A phenylalanine on one strand of ferrous iron transport protein A from Blattabacterium lies against four side chains of the starting nanobody. From there, the site on this target extends across neighbouring strands and loops to a helix bearing leucines and a lysine.

Target sequence: MNLSNLKKGEKGIIKGYKNDNFPIKLLELGILPGVKFEILFVSIFYDPLCISYDQSCLALRKKEAENIIIEPI

Starting nanobody: QVQLQESGGGLVQAGGSLRLSCATSTHLSSIDIMAWFRQAPGKEREFVAVLGIKTGWTDYANSVKNRFTISRDNAKNTVYLQMNSLKPEDTAVYYCAAFLEDTDGSVDVILANWGQGTQVTVSS

Folding the sequences together gives this model.
């Protein structure tokens, strides 16, 4: 299950990235395995979506969110 | 980097109204998403409202839905938060955020740029 599958208000834990190829840019932004997050909002076309994590927030395009593997809470 | 300046905060009685403004240093057309967040003392920052600049799409936190309205004035490069039927629970520092696409990155992310915040205090 990936980050783009969740709706506003849903929570999860980052598990990994597609093909184990976690981009350094995401790691630098604090998107790491084990990080808990909440979906803050999702555009009406499911692109982009915004997450809150570790007192930060980040919006992602749907195609990038599809690469982020998560476990729902 | 976009600079944001919030204004319009203040003290208001419960049931009252207030309009916040967020002036941006650039044309709104260069911004993907504008949003309002708030942080009450001892609490984490909370999402309030969002506006997709190019689409006109809006959304709100459930706690403010039907009381708050996000809007914009493109000529003034300003986004507003109209707050009606205010409650003591709405007391917080309100921040605007501008989300712009990071064109130098290897991933499709949209980075938030934050204002300094404006205090809203709702007395009972």
């Amino acid at each position: 299950m990936n980050l783009s599958n969740l709706k506003k208000g849903e929570k999860g834990i980052i598990k990994g990235y597609k093909n184990d190829n976690f981009p350094i840019k995401l790691l630098e932004l604090g998107i790491l395995p084990g990080v808990k997050f909440e979906i803050l909002f999702v555009s009406i076309f499911y692109d982009p979506l915004c997450i809150s994590y570790d007192q930060s927030c980040l919006a992602l395009r749907k195609k990038e969110a599809e690469n982020i593997i998560i476990e729902p809470i | 980097q976009v600079q944001l300046q919030e204004s319009g905060g203040g003290l208001v009685q419960a049931g009252g109204s207030l309009r916040l403004s967020c002036a941006t240093s650039t044309h709104l057309s260069s911004i993907d998403i504008m949003a309002w967040f708030r942080q009450a003392p001892g609490k984490e920052r909370e999402f309030v409202a969002v506006l997709g600049i190019k689409t006109g799409w809006t959304d709100y936190a459930n706690s403010v839905k039907n009381r708050f309205t996000i809007s914009r004035d493109n000529a003034k490069n300003t986004v507003y938060l109209q707050m009606n039927s205010l409650k003591p629970e709405d007391t917080a520092v309100y921040y605007c955020a501008a989300f712009l696409e990071d064109t130098d990155g290897s991933v499709d992310v949209i980075l938030a740029n934050w204002g300094q915040g404006t205090q809203v205090t709702v007395s009972s």

All structures and outcomes here are a model's predictions, plausible but never measured. Residues are numbered sequentially along each chain, without an antibody numbering scheme. Each candidate makes one change to the template, the best binder so far.

## Candidate 1: I110A

Could I110A, in CDR3, give the binder a tighter hold?

Result: No, the predicted hold stays similar. Alanine gives up isoleucine's packing against target P48, A59 and R61 but keeps the backbone hydrogen bond to A59. New contacts from binder L111 to target L58, and binder A112 to target C57, may compensate.

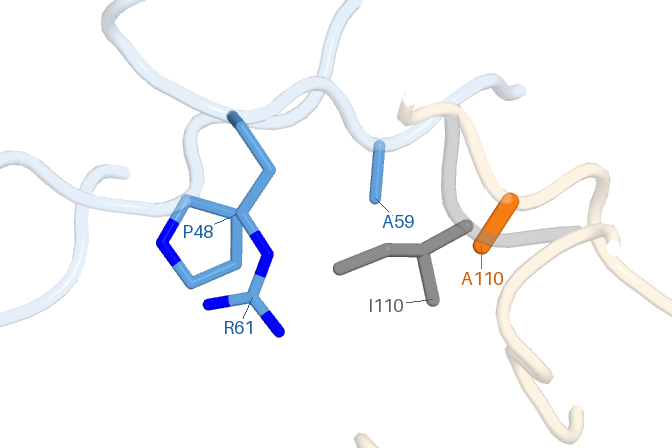
I110A, with the old side chain gray, the new one orange and target P48, A59 and R61 blue. These views use one predicted model apiece and draw its polar contacts as dashes; some don't hold up in repeat predictions, and the text doesn't count them.

## Candidate 2: I33V

Does I33V, in CDR1, cost any binding?

Result: No, predicted binding holds. The shorter valine still rests on target F41 but no longer reaches P48, suggesting that this second contact adds little.

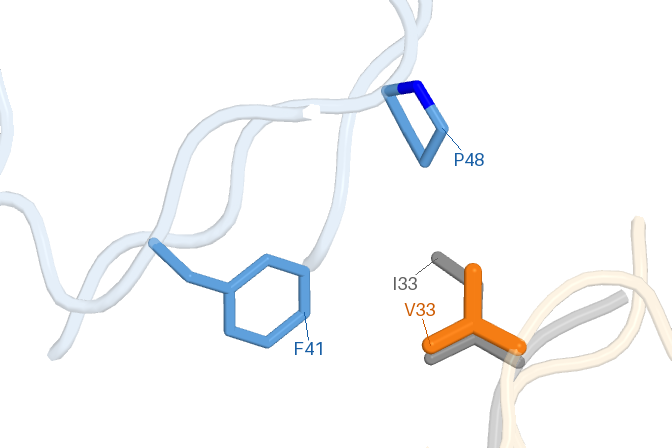
I33V beside target F41 and P48.

## Candidate 3: G105S

Should the CDR3 variant G105S bind worse than the template?

Result: No, it is expected to bind about as well. Neither glycine nor serine makes lasting contact with the target. Binder F47 loses touch with target L40, at no apparent cost.

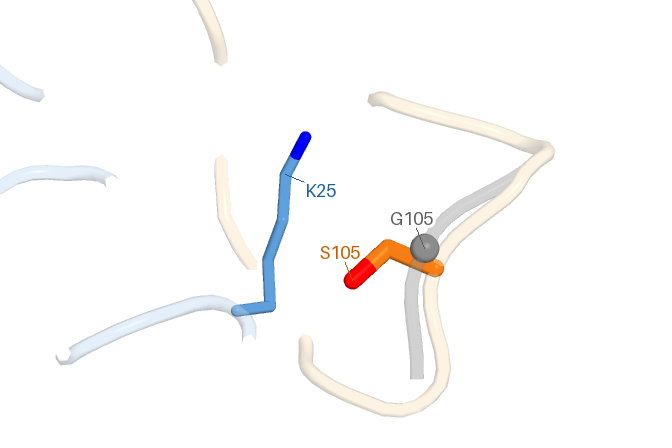
G105S near target K25.

## Candidate 4: D59Q

Could D59Q, in CDR2, tighten the hold?

Result: No, the modelled hold is looser. Aspartate lies against target K8 and forms a salt bridge with it. Neutral glutamine cannot supply that charge pairing, a likely cause, though the variant's pose is too uncertain to confirm it.

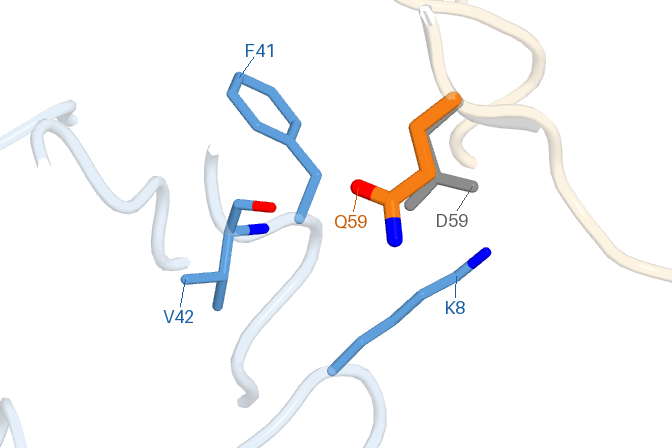
D59Q with target K8, F41 and V42.

## Candidate 5: I110F

Does I110F cost any binding?

Result: No, it brings a large predicted gain. Phenylalanine keeps isoleucine's contacts with target P48, A59 and R61, including the backbone bond, and also reaches L60. The broad ring probably fills this surface more completely. Binder D108 gains a hydrogen bond from its backbone to target E64, although their negative charges come close. I110F joins the template.

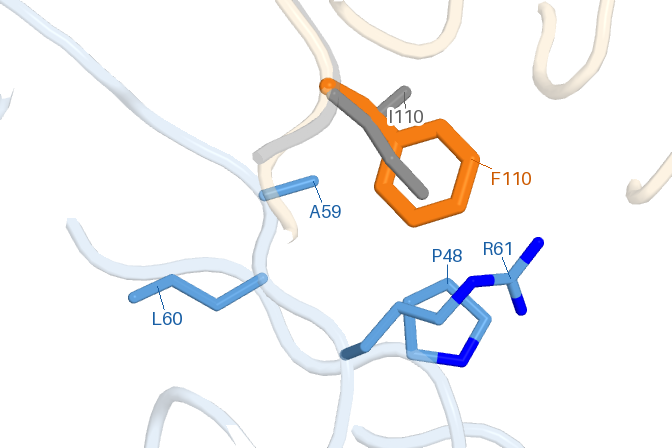
I110F among target P48, A59, L60 and R61.

## Candidate 6: V109I

Should V109I, in CDR3, bind worse than the template?

Result: No, the prediction is about the same. Isoleucine keeps valine's hydrophobic contacts with target L58 and L60 and adds one with K25, to no evident benefit.

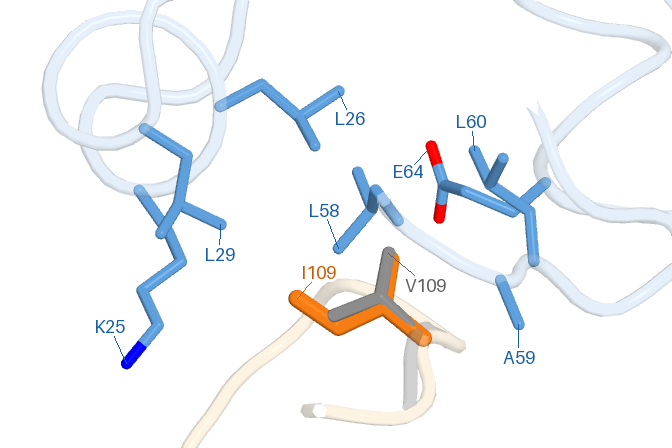
V109I with surrounding target residues, including K25, L58 and L60.

## Candidate 7: L111G

Could L111G, in CDR3, strengthen the grip?

Result: No, the computed grip is far looser. Leucine rests against L29 on the target's helix, while glycine holds no lasting contact. Lost hydrophobic packing and a more flexible loop may both contribute.

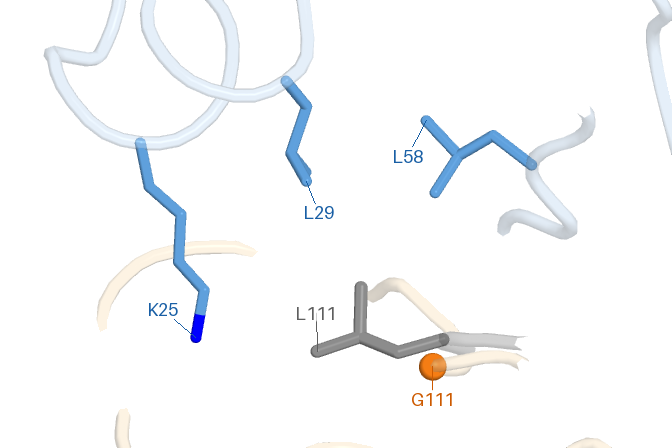
L111G near target K25, L29 and L58.

## Candidate 8: F99V

Is there a binding cost to F99V, in CDR3?

Result: Yes, a large one is predicted. The ring covers target C50, C57 and A59. Valine is probably too short to span that nonpolar patch, but the model cannot place this variant reliably.

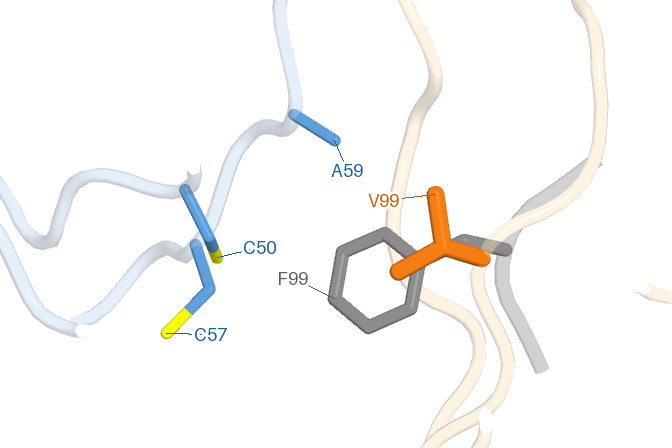
F99V with target C50, C57 and A59.

## Candidate 9: V107R

Should V107R, in CDR3, bind worse than the template?

Result: Yes, it is expected to bind far worse. Valine nestles among target P23, K25, L26 and E64. Arginine loses all that packing and makes only a backbone hydrogen bond to target R61. The long, charged side chain probably does not fit.

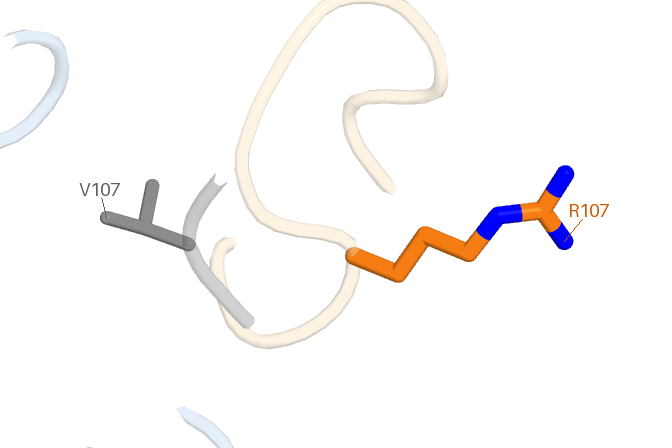
V107R, with the old binder laid onto the new pose and no target residue close enough to draw.

## Candidate 10: V107Y

Could V107Y give a tighter hold?

Result: No, the predicted hold is much looser. Tyrosine retains target P23 and K25 but loses L26 and E64. As with arginine, binder D108 meets target K63 and loses its hydrogen bond to E64. Both results suggest a niche with little room for bulk.

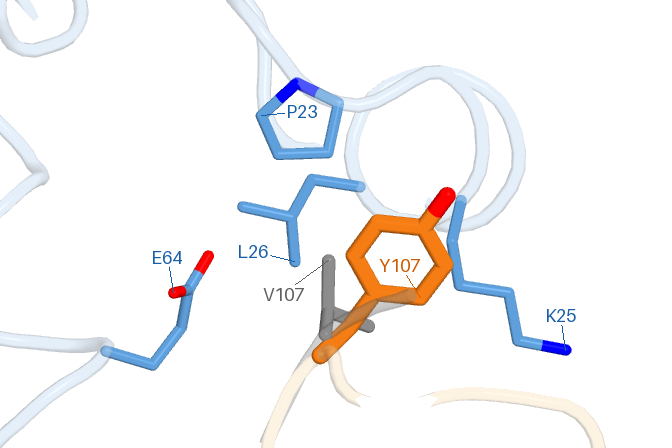
V107Y with target P23, K25, L26 and E64.

## Candidate 11: S106D

Does S106D, in CDR3, cost any binding?

Result: No, modelled binding improves. Serine only grazes target K25, whereas aspartate lies against P23 and I24 and hydrogen bonds to the backbone of I24 and K25. This is where the helix begins, and exposed backbone amides at such places suit a carboxylate. The backbones of binder D102, D104 and V107 also gain bonds to target K25, while binder D108 lets go of target R61 and its bond to E64. S106D is carried forward.

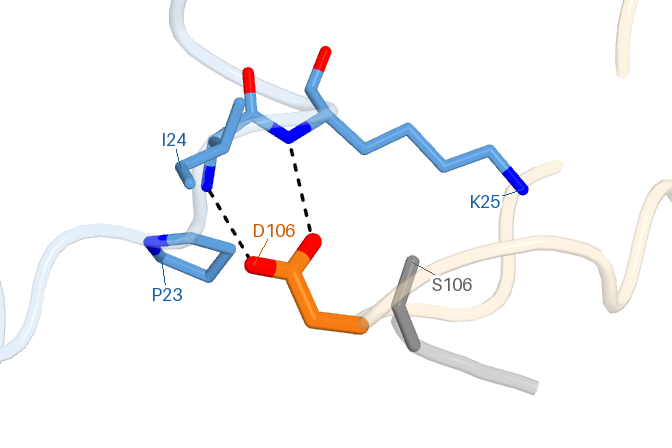
S106D beside target P23, I24 and K25.

## Candidate 12: V109I

With D106 now in the binder, should V109I bind worse than the template?

Result: Yes, this time weaker binding is predicted. Valine here touches target L29, L58 and L60, and isoleucine trades L29 for K25. Binder D102 and D104 lose their backbone bonds to that lysine, though D108 regains its earlier contacts. The extra carbon may disturb the new network around target K25.

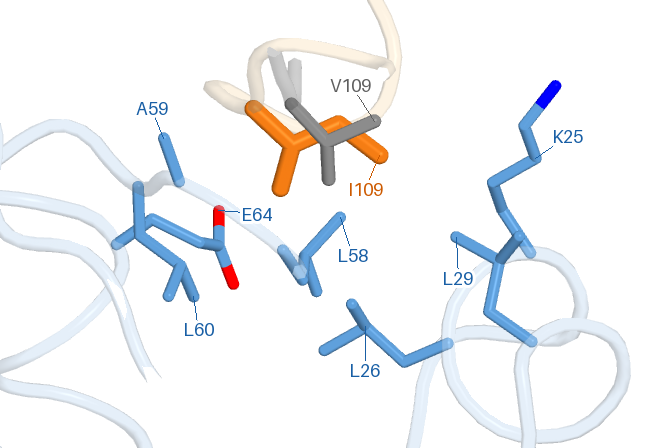
V109I in the D106 template, near target K25, L29, L58 and L60.

## Candidate 13: G52L

Could G52L, in CDR2, tighten the hold?

Result: Yes, the computed hold is tighter. Glycine makes no lasting contact, while leucine reaches target P48, probably filling a gap beside the nonpolar proline ring. Binder F110 also regains contact with target L60. G52L enters the template.

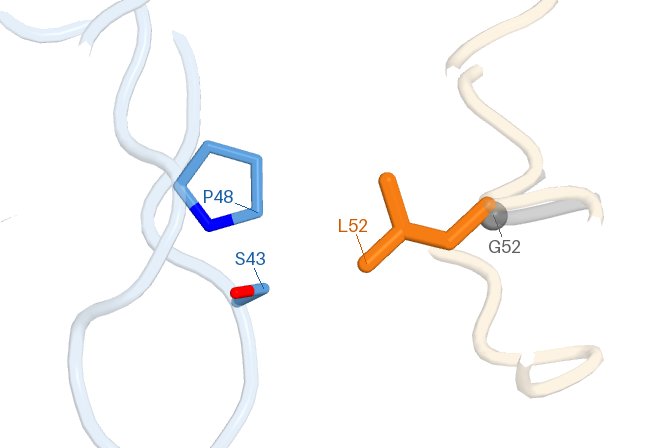
G52L near target S43 and P48.

## Candidate 14: F99K

Does F99K cost any binding?

Result: Yes, the predicted loss is large. Lysine replaces the ring over target C50, C57 and A59 with a flexible, charged chain, and no dependable pose emerges. Taken with valine, this suggests the patch needs both breadth and nonpolar character.

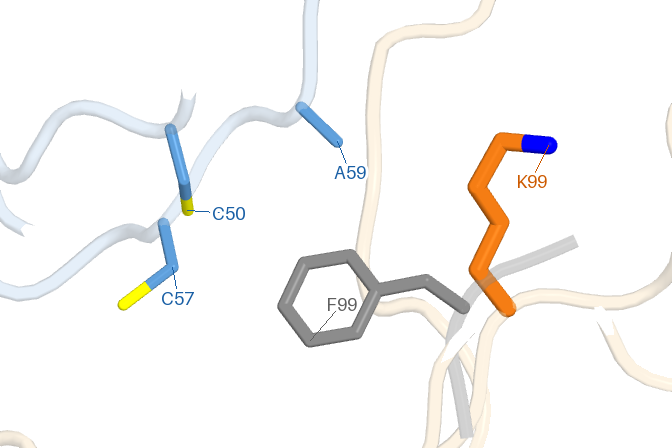
F99K with target C50, C57 and A59.

## Candidate 15: F110V

Should F110V bind worse than the template?

Result: Yes, far worse by prediction. Valine keeps the backbone bond to target A59 but none of the ring's packing on P48, A59, L60 and R61. Binder L52 also loses target P48, and two backbone bonds to target K25 disappear. Alanine and isoleucine performed alike here, so the advantage seems to come with the ring rather than growing steadily with size.

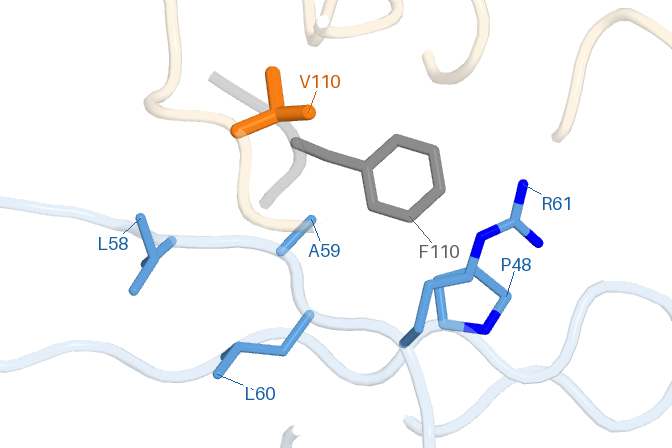
F110V among target P48, L58, A59, L60 and R61.

## Candidate 16: D106W

Could D106W give a firmer grip?

Result: No, the modelled grip loosens. Aspartate touches target P23 and bonds to the backbone of I24 and K25, while tryptophan finds no lasting contact. Its bulk apparently cannot substitute for a well-placed hydrogen-bond acceptor.

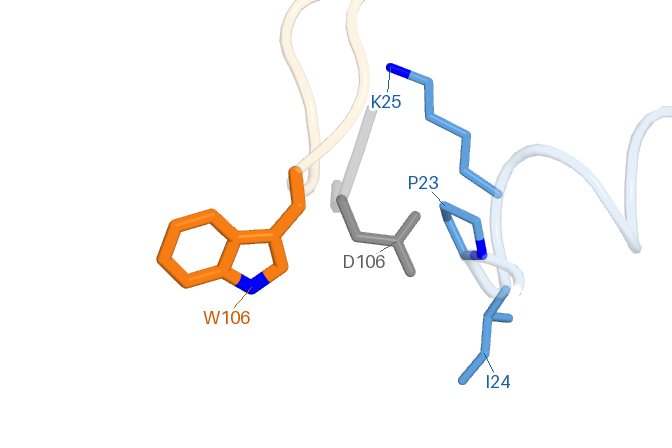
D106W near target P23, I24 and K25.

## Candidate 17: D102Q

Is any binding lost with D102Q, in CDR3?

Result: No, predicted binding holds. Glutamine gives up aspartate's salt bridge, packing and backbone bond with target K25, and binder D104 and V107 lose their bonds to it too. The contacts do not explain why this costs nothing, but they caution against crediting the K25 network for the earlier outcomes.

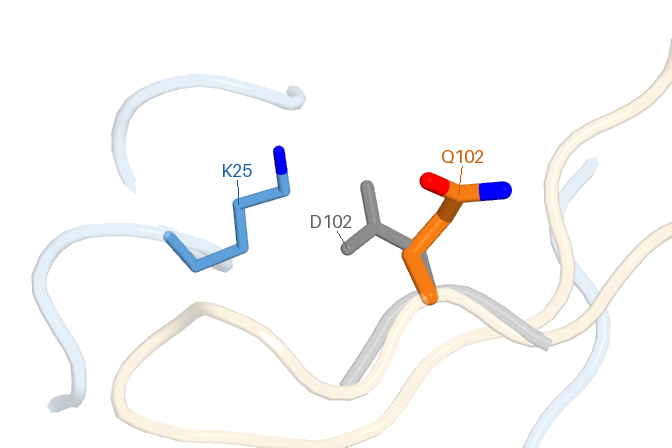
D102Q near target K25.

## What the target wants

The best design combines G52L, S106D and I110F. It is predicted to bind far better than the starting nanobody, with a confidently modelled interface.

Final nanobody: QVQLQESGGGLVQAGGSLRLSCATSTHLSSIDIMAWFRQAPGKEREFVAVLLIKTGWTDYANSVKNRFTISRDNAKNTVYLQMNSLKPEDTAVYYCAAFLEDTDGDVDVFLANWGQGTQVTVSS

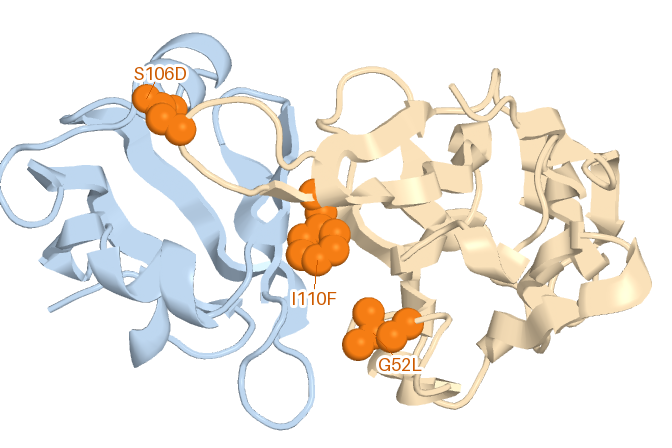
The whole final complex, with the target pale blue, the binder pale orange and side chains that differ from the start as orange spheres.

The predictions favor an interface carried largely by nonpolar side chains in CDR3. Binder position 99 wants an aromatic ring over target C50, C57 and A59, and position 110 another against target P48, A59, L60 and R61. Compact valines suit binder positions 107 and 109, while leucines at 111 and 52 cover target L29 and P48 respectively. Binder F47, V50 and W57 surround target F41 but are untested.

Among polar residues, the predictions favor aspartate at binder position 59, facing target K8, and at 106, facing the backbone of target I24 and K25. Binder positions 33, 102 and 105 tolerate the modest changes tried. They argue against shrinking binder F99, F110 or L111, putting lysine at 99, adding bulk at 106 or 107, and enlarging V109 once D106 is present.